Client: The target is an amidohydrolase-related domain-containing protein from a Candidatus Bathyarchaeota archaeon, possibly just one domain, and the binder is an 83-residue minibinder.

Target: MKALIMRLFDCNISFGRPMIKPLRYSETARDLLKEMDYYGIDEAIVYHARQKDDSPDVGNRILLEEIRGFDRLHGTLAILPPQTGEITIENLIESLRSENVCAFRAFPSEHRYLMSRVSLKPLYGLMVERNIPLFISADESCCGISRWRLIEMILSEAPDLTLIVTDHGCWGEDRFFRPLIEKYEHLYLDISGYHMDGGISDFCRKYGADRLLFGTGYPHLNPGGTILMLMHADITSREREMIASGNLERILRRIKA

Starting binder: SEVEAELFDDGYDIIVVIEITNDDDEEKIILYPNDDYPYATIFRTKDKVVAQVEVQDSDGDIYDVTLIKDKKSGELSYEVDER

Predicted structure:
């Protein structure tokens, strides 16, 4: 039995049956909550596997149906370029108002669209105006632009965007993201892949803890690894609490309905 | 299955060894920090070497293994939890 005192708010976690099957996964929101209880994860910003692997509009509906009634689960809505009419800005705004959702999420590799302003200018405008976070994995690509070059392009086109980058890799990609952290004040990183020896503590020594977010990567990673990394990081108790939950709570409080 | 674990740190490499035993079979899984296995996290702190590993036996049963080794004393503790 583990006695965990630290409040944990997971920014990188999902449920539903993924197309590429992990060792284990949580099929329903109730199953995910049991998994969260096992690890002592108090709240989560979630997506459903079908938002990525199926039609984004269908996946968004499934997410909303599953999380309804579970206050600990905060949804993210998959976006598409509004010009096709498949997911309208009006419907996104309505869901933000009426459902427990707090952010948008982009899967341009799977859903095949341009992340540039030609496609997304109205969505970038909405997100910047209302401080709505955009989630994107560092593994994503868009029409010949991938990973950190894609992230840099997004930030250059929407410098005031609150951008949460997940899955930044097990290779320790500090050479890519530290210059971006220095330039873009609303860029945030999950820690799920940040297991280099002393990496979290060195980052915090230089930049403080404001830009790091607890994220497990579940079900594609084991949550225990990220929890142990945060518990054992050579940082202050204040910095640990910020990364564990406080930073993500602060991001969400800035959202304008 | 019975699951045993060991962690070796010679200051150069970290090696985690998971041994899974049932009645007639033995399986040994050897992991390094840079392996592409997504269900292992292996890292050093100032005082400790820490590993969290999730493994599956031949019957499909899944085990969480947590290892903590004190760098100075060499004392290893590990915990196995069936998922």
């Amino acid at each position: 039995m583990k006695a965990l005192i630290m409040r944990l708010f997971d920014c990188n976690i999902s449920f539903g049956r993924p197309m590429i099957k992990p060792l284990r996964y949580s099929e329903t929101a109730r199953d995910l909550l049991k998994e969260m209880d096992y690890y002592g994860i108090d709240e989560a910003i979630v997506y459903h596997a079908r938002q990525k692997d199926d039609s984004p509009d269908v996946g968004n509906r499934i997410l909303l149906e599953e999380i309804r009634g579970f206050d600990r689960l905060h949804g993210t809505l998959a976006i598409l370029p509004p010009q096709t009419g498949e997911i309208t800005i009006e419907n996104l705004i309505e869901s933000l108002r009426s459902e427990n959702v707090c952010a948008f999420r982009a899967f341009p590799s799977e859903h095949r669209y341009l992340m540039s302003r030609v496609s997304l200018k109205p969505l970038y405008g909405l997100m910047v105006e209302r401080n709505i976070p955009l989630f994107i994995s560092a593994d994503e690509s868009c029409c010949g632009i991938s990973r950190w070059r894609l992230i840099e392009m997004i930030l250059s086109e929407a410098p005031d965007l609150t951008l949460i980058v997940t899955d930044h890799g097990c290779w320790g990609e500090d050479r890519f993201f530290r210059p971006l952290i220095e330039k873009y004040e609303h860029l945030y990183l999950d820690i799920s892949g940040y297991h280099m020896d002393g990496g979290i503590s060195d980052f915090c020594r230089k930049y403080g803890a404001d830009r790091l977010l607890f994220g497990t990567g579940y079900p594609h990673l084991n949550p225990g690894g990220t929890i142990l990394m945060l518990m054992h990081a050579d940082i202050t108790s204040r910095e640990r609490e910020m990364i564990a939950s406080g930073n993500l709570e602060r991001i969400l409080r800035r959202i304008k309905a | 299955s019975e699951v045993e674990a060991e962690l070796f740190d010679d200051g150069y490499d970290i090696i985690v060894v998971i041994e899974i035993t049932n009645d007639d079979d033995e399986e040994k899984i050897i992991l390094y920090p840079n392996d592409d296995y997504p269900y292992a996290t292996i890292f050093r702190t100032k005082d400790k070497v820490v590993a969290q590993v999730e493994v599956q036996d031949s019957d499909g049963d899944i085990y969480d293994v947590t290892l903590i080794k004190d760098k100075k004393s060499g004392e290893l503790s590990y915990e196995v939890d069936e998922r």

What is the site like?

Consultant: It combines helical target residues, including E35, Y38, G225, L228, M229 and H232, with loop residues such as L23, R24, H195, D197 and N222. Every structure and binding outcome here is computed, not measured.

Client: Each mutant has swaps in the binder and is compared with the parent sequence, the best so far. What does R44L do?

Consultant: Binder R44 forms a salt bridge and a backbone hydrogen bond with target D197. The swap is predicted to weaken binding. Leucine still touches D197, but both bonds disappear, suggesting that this acid needs a positive partner.

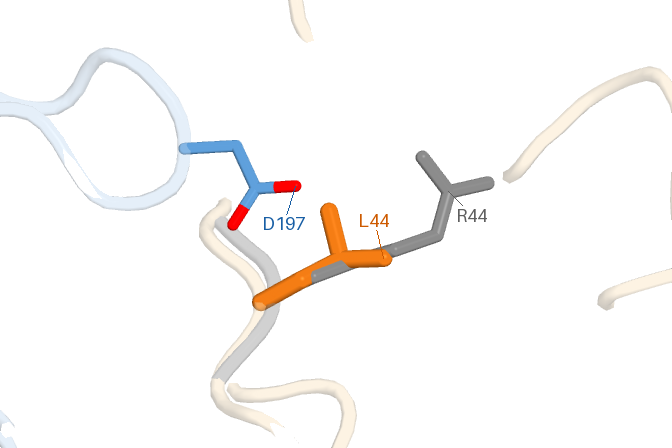
R44L beside target D197, with the old side chain gray, the new one orange and target residues blue. Throughout, dashed lines are the polar contacts of just the one model drawn; the text goes by what most predictions agree on, which may be fewer bonds.

Client: What about F43V+D64M?

Consultant: Binder F43 rests against target L228 and M229, while D64 hydrogen-bonds to target Y39 and N222. This mutant underperforms in silico. Valine touches H195 and M229, and methionine lies against target Y38 and Y39 without those hydrogen bonds. Either swap could be responsible.

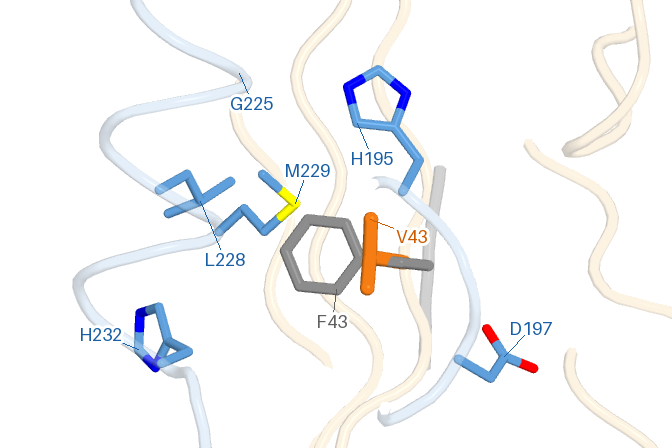
F43V among target H195, L228 and M229.

Client: And F43L alone?

Consultant: Replacing that same ring against L228 and M229 is predicted to strengthen binding. Leucine sits between target H195 and M229, and binder K46 gains a backbone hydrogen bond to target D234. A medium-sized aliphatic side chain probably fits better. F43L joins the parent sequence.

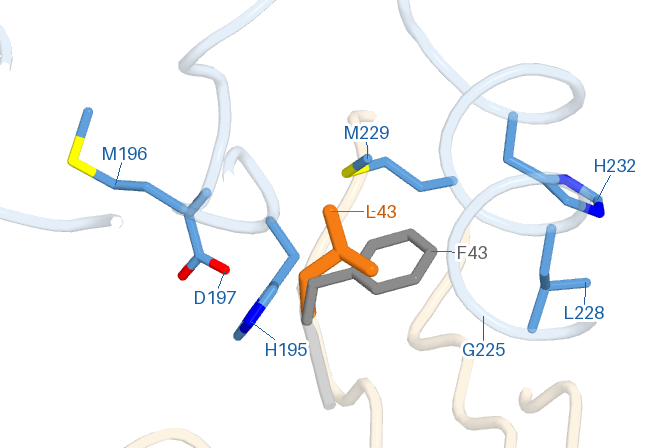
F43L with target H195, L228 and M229.

Client: How does R44Y fare?

Consultant: It replaces the arginine paired with target D197 and is predicted to be very harmful. Tyrosine keeps contact but, like leucine, loses the salt bridge and backbone bond, again pointing to charge. The binder's K46 bond to D234 also goes.

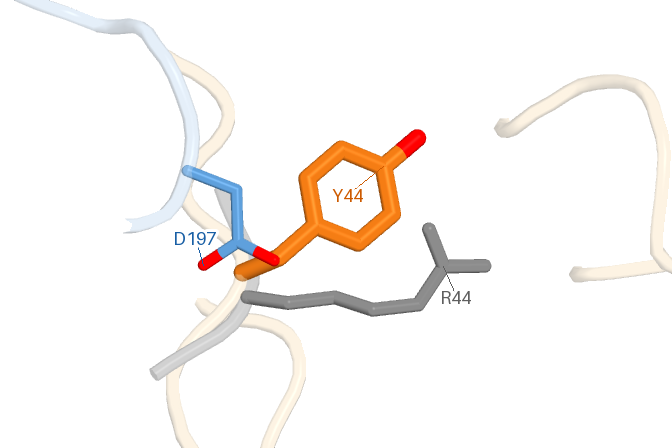
R44Y next to target D197.

Client: What happens with T41P?

Consultant: Binder T41 lies in a strand, against target H195 and G225. The mutant underperforms badly in silico, and no reliable bound arrangement emerges. Proline lacks a backbone amide hydrogen and probably disrupts the strand.

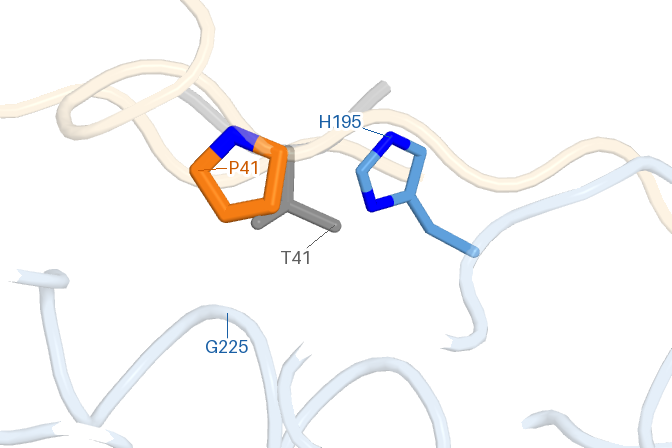
T41P near target H195 and G225.

Client: And Q52P?

Consultant: Binder Q52, on the neighboring strand, covers target G224 and G225. Proline is predicted to weaken binding sharply. The binder's placement becomes uncertain, plausibly because this strand is distorted too.

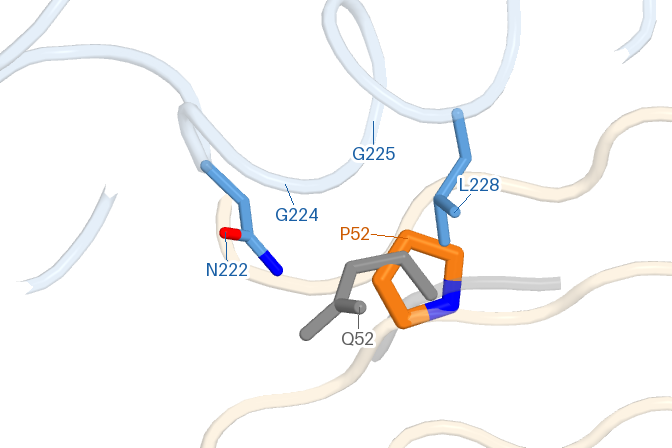
Q52P near target G224 and G225.

Client: What about Q52H+S77E?

Consultant: Q52 covers those glycines, while binder S77 has no lasting target contact. The pair outperforms in silico and is carried forward. Histidine keeps the glycine contacts and hydrogen-bonds to target N222, and binder I68 reaches target L228. E77 stays off the interface, so histidine is the likelier contributor, though neither swap is isolated.

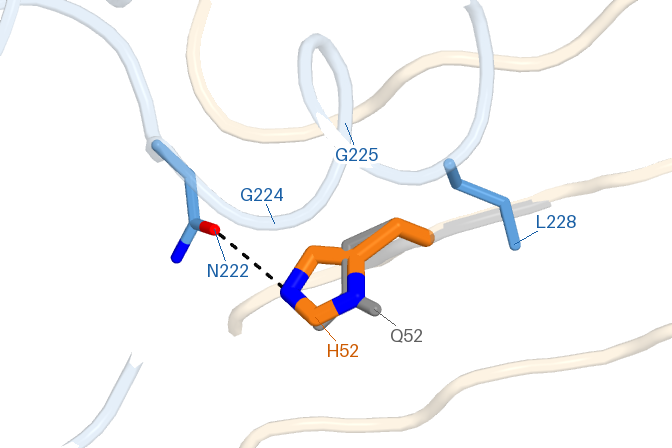
Q52H with target N222, G224 and G225.

Client: How about Y37F+H52D?

Consultant: Binder Y37 only grazes target L23, and H52 contacts N222 and the glycines. Together the swaps are predicted to be harmful. Phenylalanine makes no steady contact, while aspartate keeps the N222 hydrogen bond but packs less against that residue. Either loss may matter.

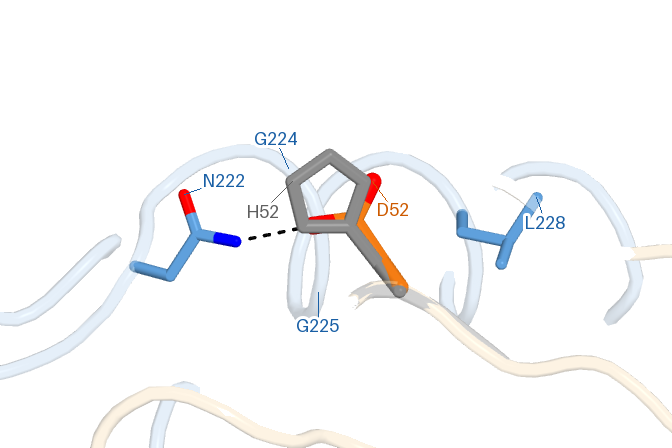
H52D with target N222, G224 and G225.

Client: What does E54K+R83M do?

Consultant: Binder E54 forms a salt bridge with target R24 and a hydrogen bond with N222. Binder R83 pairs with target E35 and touches Y38, though it lies near the like-charged R24. The combination is predicted to weaken binding. Lysine hydrogen-bonds to target Y39 and methionine touches R24 and Y38, but both salt bridges vanish, which probably outweighs those contacts.

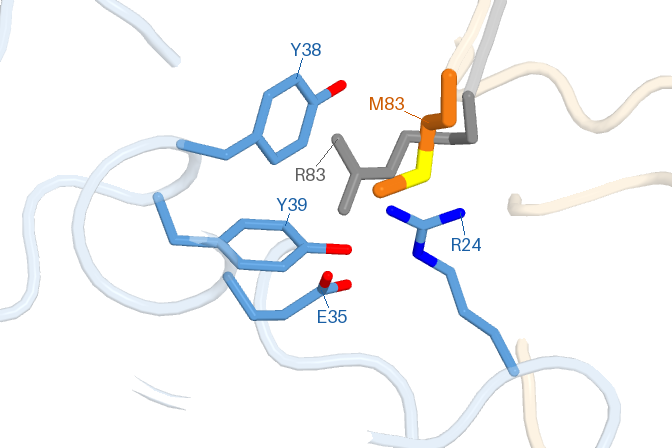
R83M among target R24, E35 and Y38.

Client: And V50L?

Consultant: Binder V50 meets target L228 and H232. Leucine is predicted to be helpful and enters the parent sequence. It keeps both partners, probably filling the space better. Binder I68 also reaches H232 and binder Y39 hydrogen-bonds to the backbone of target P219, although H52 lets go of N222.

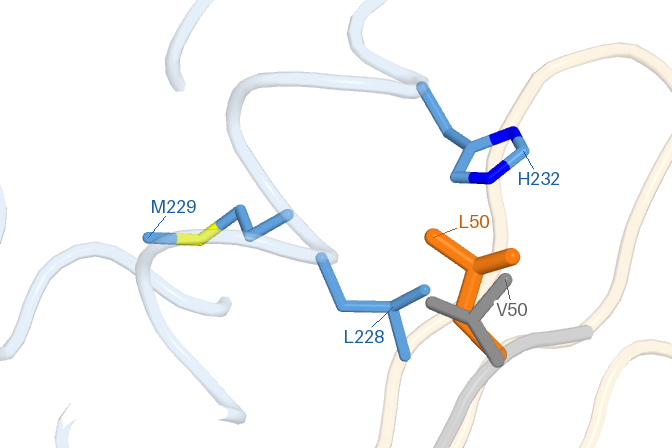
V50L against target L228 and H232.

Client: What about L50A+D64E?

Consultant: L50 lies against L228 and H232, and binder D64 now hydrogen-bonds to target Y38 and N222. In silico, this mutant underperforms. Glutamate gains a salt bridge to target R24, but alanine no longer reaches H232. Lost packing may dominate, though the effects cannot be separated.

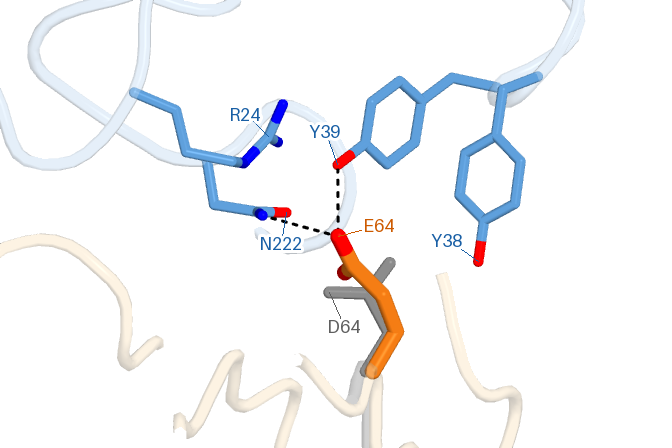
D64E with target R24, Y38, Y39 and N222.

Client: How does Y37Q do?

Consultant: Binder Y37 now rests on target L23. The swap is predicted to be harmful. Glutamine finds no steady partner, and hydrogen bonds gained elsewhere apparently fail to make up for the tyrosine's packing.

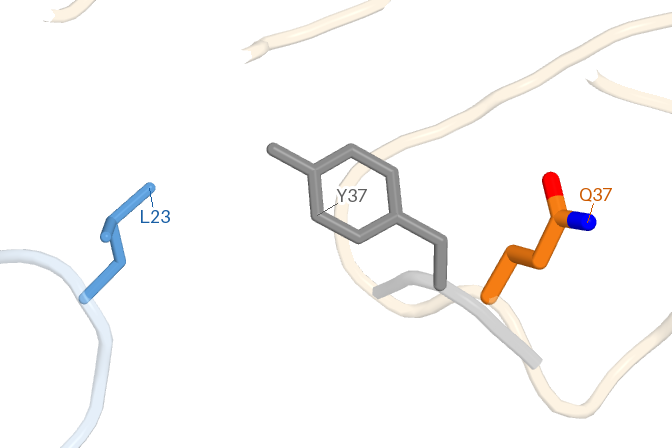
Y37Q near target L23.

Client: And A51E?

Consultant: Binder A51, a strand residue, just brushes target L228. Glutamate is predicted to weaken binding greatly, leaving no dependable model of the complex. So light a contact explains little, but a larger, charged side chain may disturb the fold or the fit.

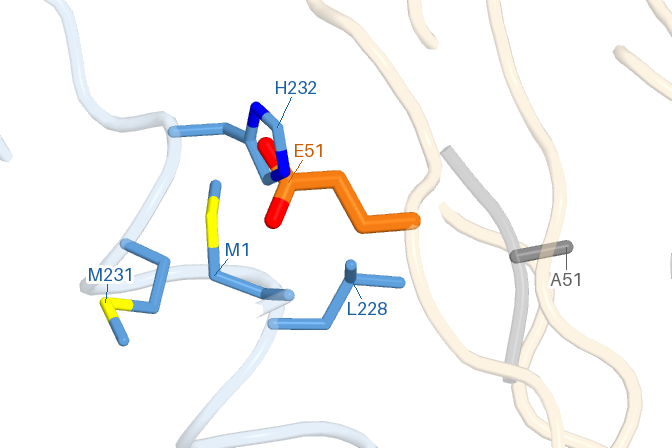
A51E laid onto the parent sequence's pose, near target L228, M231 and H232.

Client: What happens with N34S?

Consultant: Binder N34, in a loop, touches target W171. Serine is predicted to be harmless, with no clear gain, so the parent sequence stays. The W171 contact fades, suggesting it contributes little.

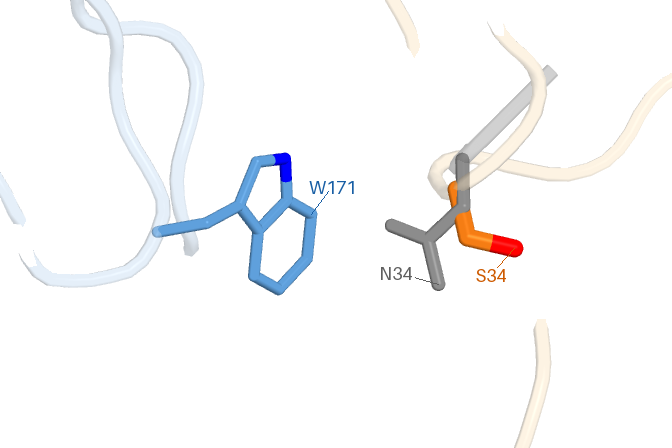
N34S near target W171.

Client: What about L43Y?

Consultant: Binder L43 sits between target H195 and M229. Tyrosine underperforms in silico. It adds contact with target M196, but binder I68 loses L228 and H232. The bulky ring may push the binder off that helix, consistent with leucine's advantage over phenylalanine.

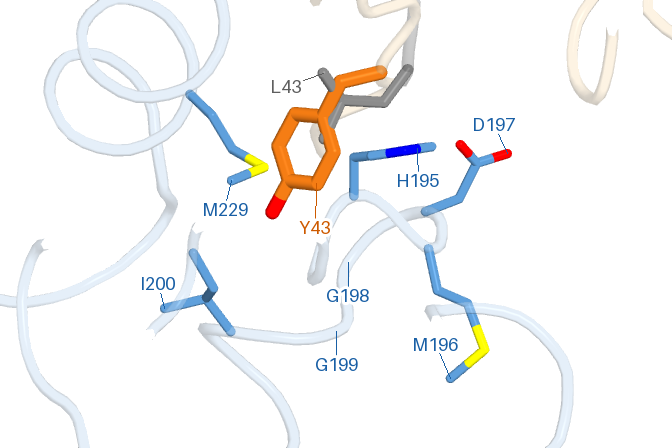
L43Y among target H195, M196 and M229.

Client: And Y37F+Y39W?

Consultant: Both binder tyrosines touch target L23, and Y39 also meets L221 and N222 and hydrogen-bonds to the P219 backbone. Weaker binding is predicted. Phenylalanine loses steady contact, while tryptophan only skims L23 and N222. The missing hydroxyls or the larger ring could be responsible.

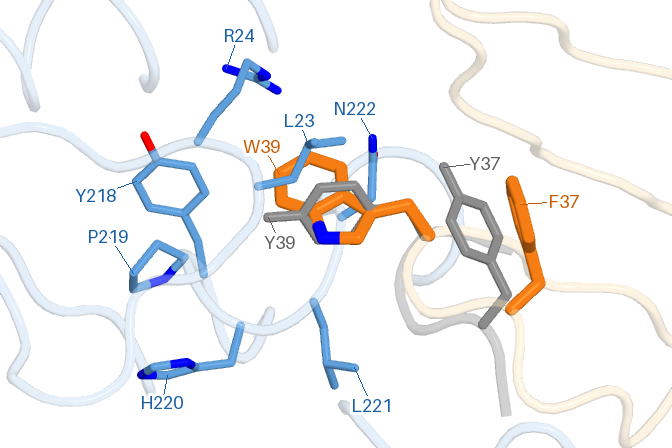
Y37F+Y39W near target L23, P219, L221 and N222.

Client: How does N34L compare?

Consultant: It replaces the asparagine against target W171, and predicted binding is essentially unchanged. Leucine keeps the contact, so this position seems tolerant. The parent sequence retains N34.

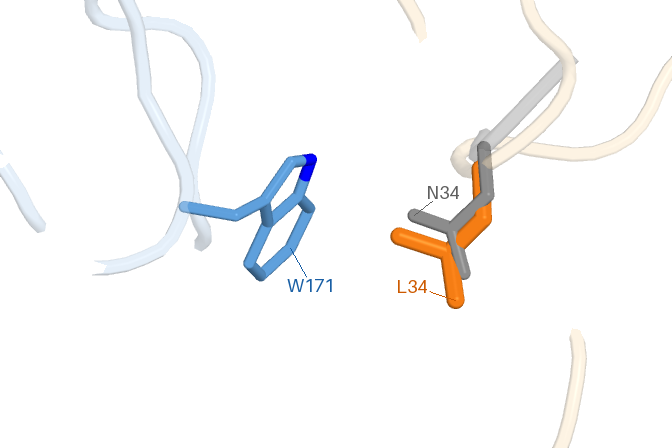
N34L beside target W171.

Client: What about K48Y+R83W?

Consultant: Binder K48 grazes target H232, while R83 pairs with target E35, touches Y38 and hydrogen-bonds to target Y39. The mutant is predicted to weaken binding. Tyrosine rests on H232 and tryptophan on R24, E35 and Y38, but the salt bridge is gone, as are binder E54's hydrogen bond to N222 and D64's to Y38. Added aromatic packing apparently cannot replace them.

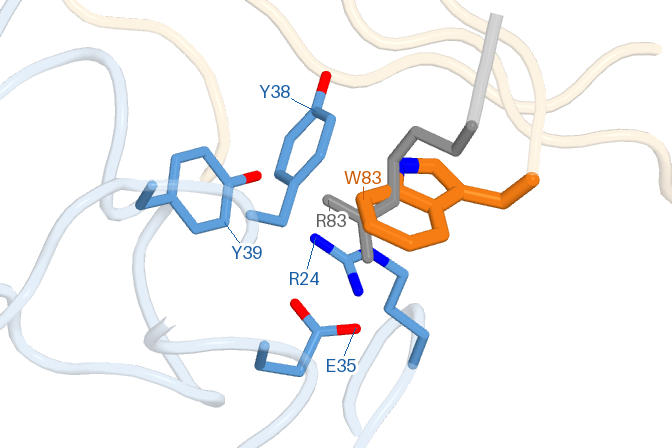
R83W among target R24, E35, Y38 and Y39.

Client: Which design is best overall?

Consultant: The one carrying F43L+V50L+Q52H+S77E. It far outperforms the starting binder in silico, and its interface is predicted with confidence.

Final binder: SEVEAELFDDGYDIIVVIEITNDDDEEKIILYPNDDYPYATILRTKDKVLAHVEVQDSDGDIYDVTLIKDKKSGELEYEVDER

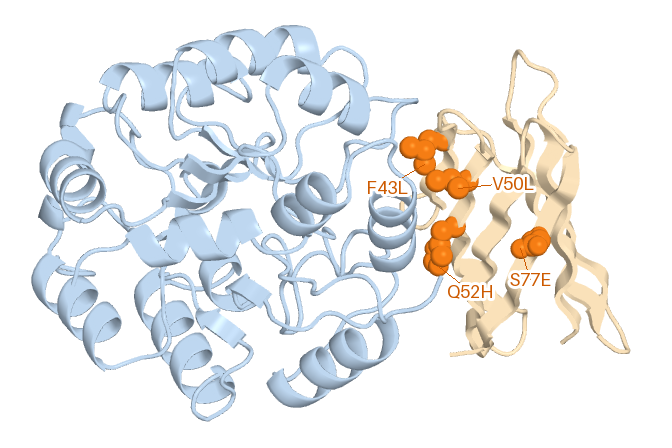
The final complex, with the target pale blue, the binder pale orange and side chains that differ from the start as orange spheres.

Client: So what does this target want from a binder?

Consultant: The predictions favor leucine at binder position 43, against target H195 and M229, and at 50, against L228 and H232, supported by binder T66 and I68. Binder T41 and H52 cover the target around G225, though histidine's benefit appears only alongside S77E.

Around that core, they favor binder R44 facing target D197, and tyrosines at 37 and 39 against target L23. Evidence from double swaps also supports binder E54 facing target R24, R83 facing E35, and D64 hydrogen-bonding to N222. Position 34 tolerates variety.

They disfavor proline at binder strand positions 41 and 52, glutamate at 51, aromatic rings at 43, and trading salt bridges for hydrophobic contact.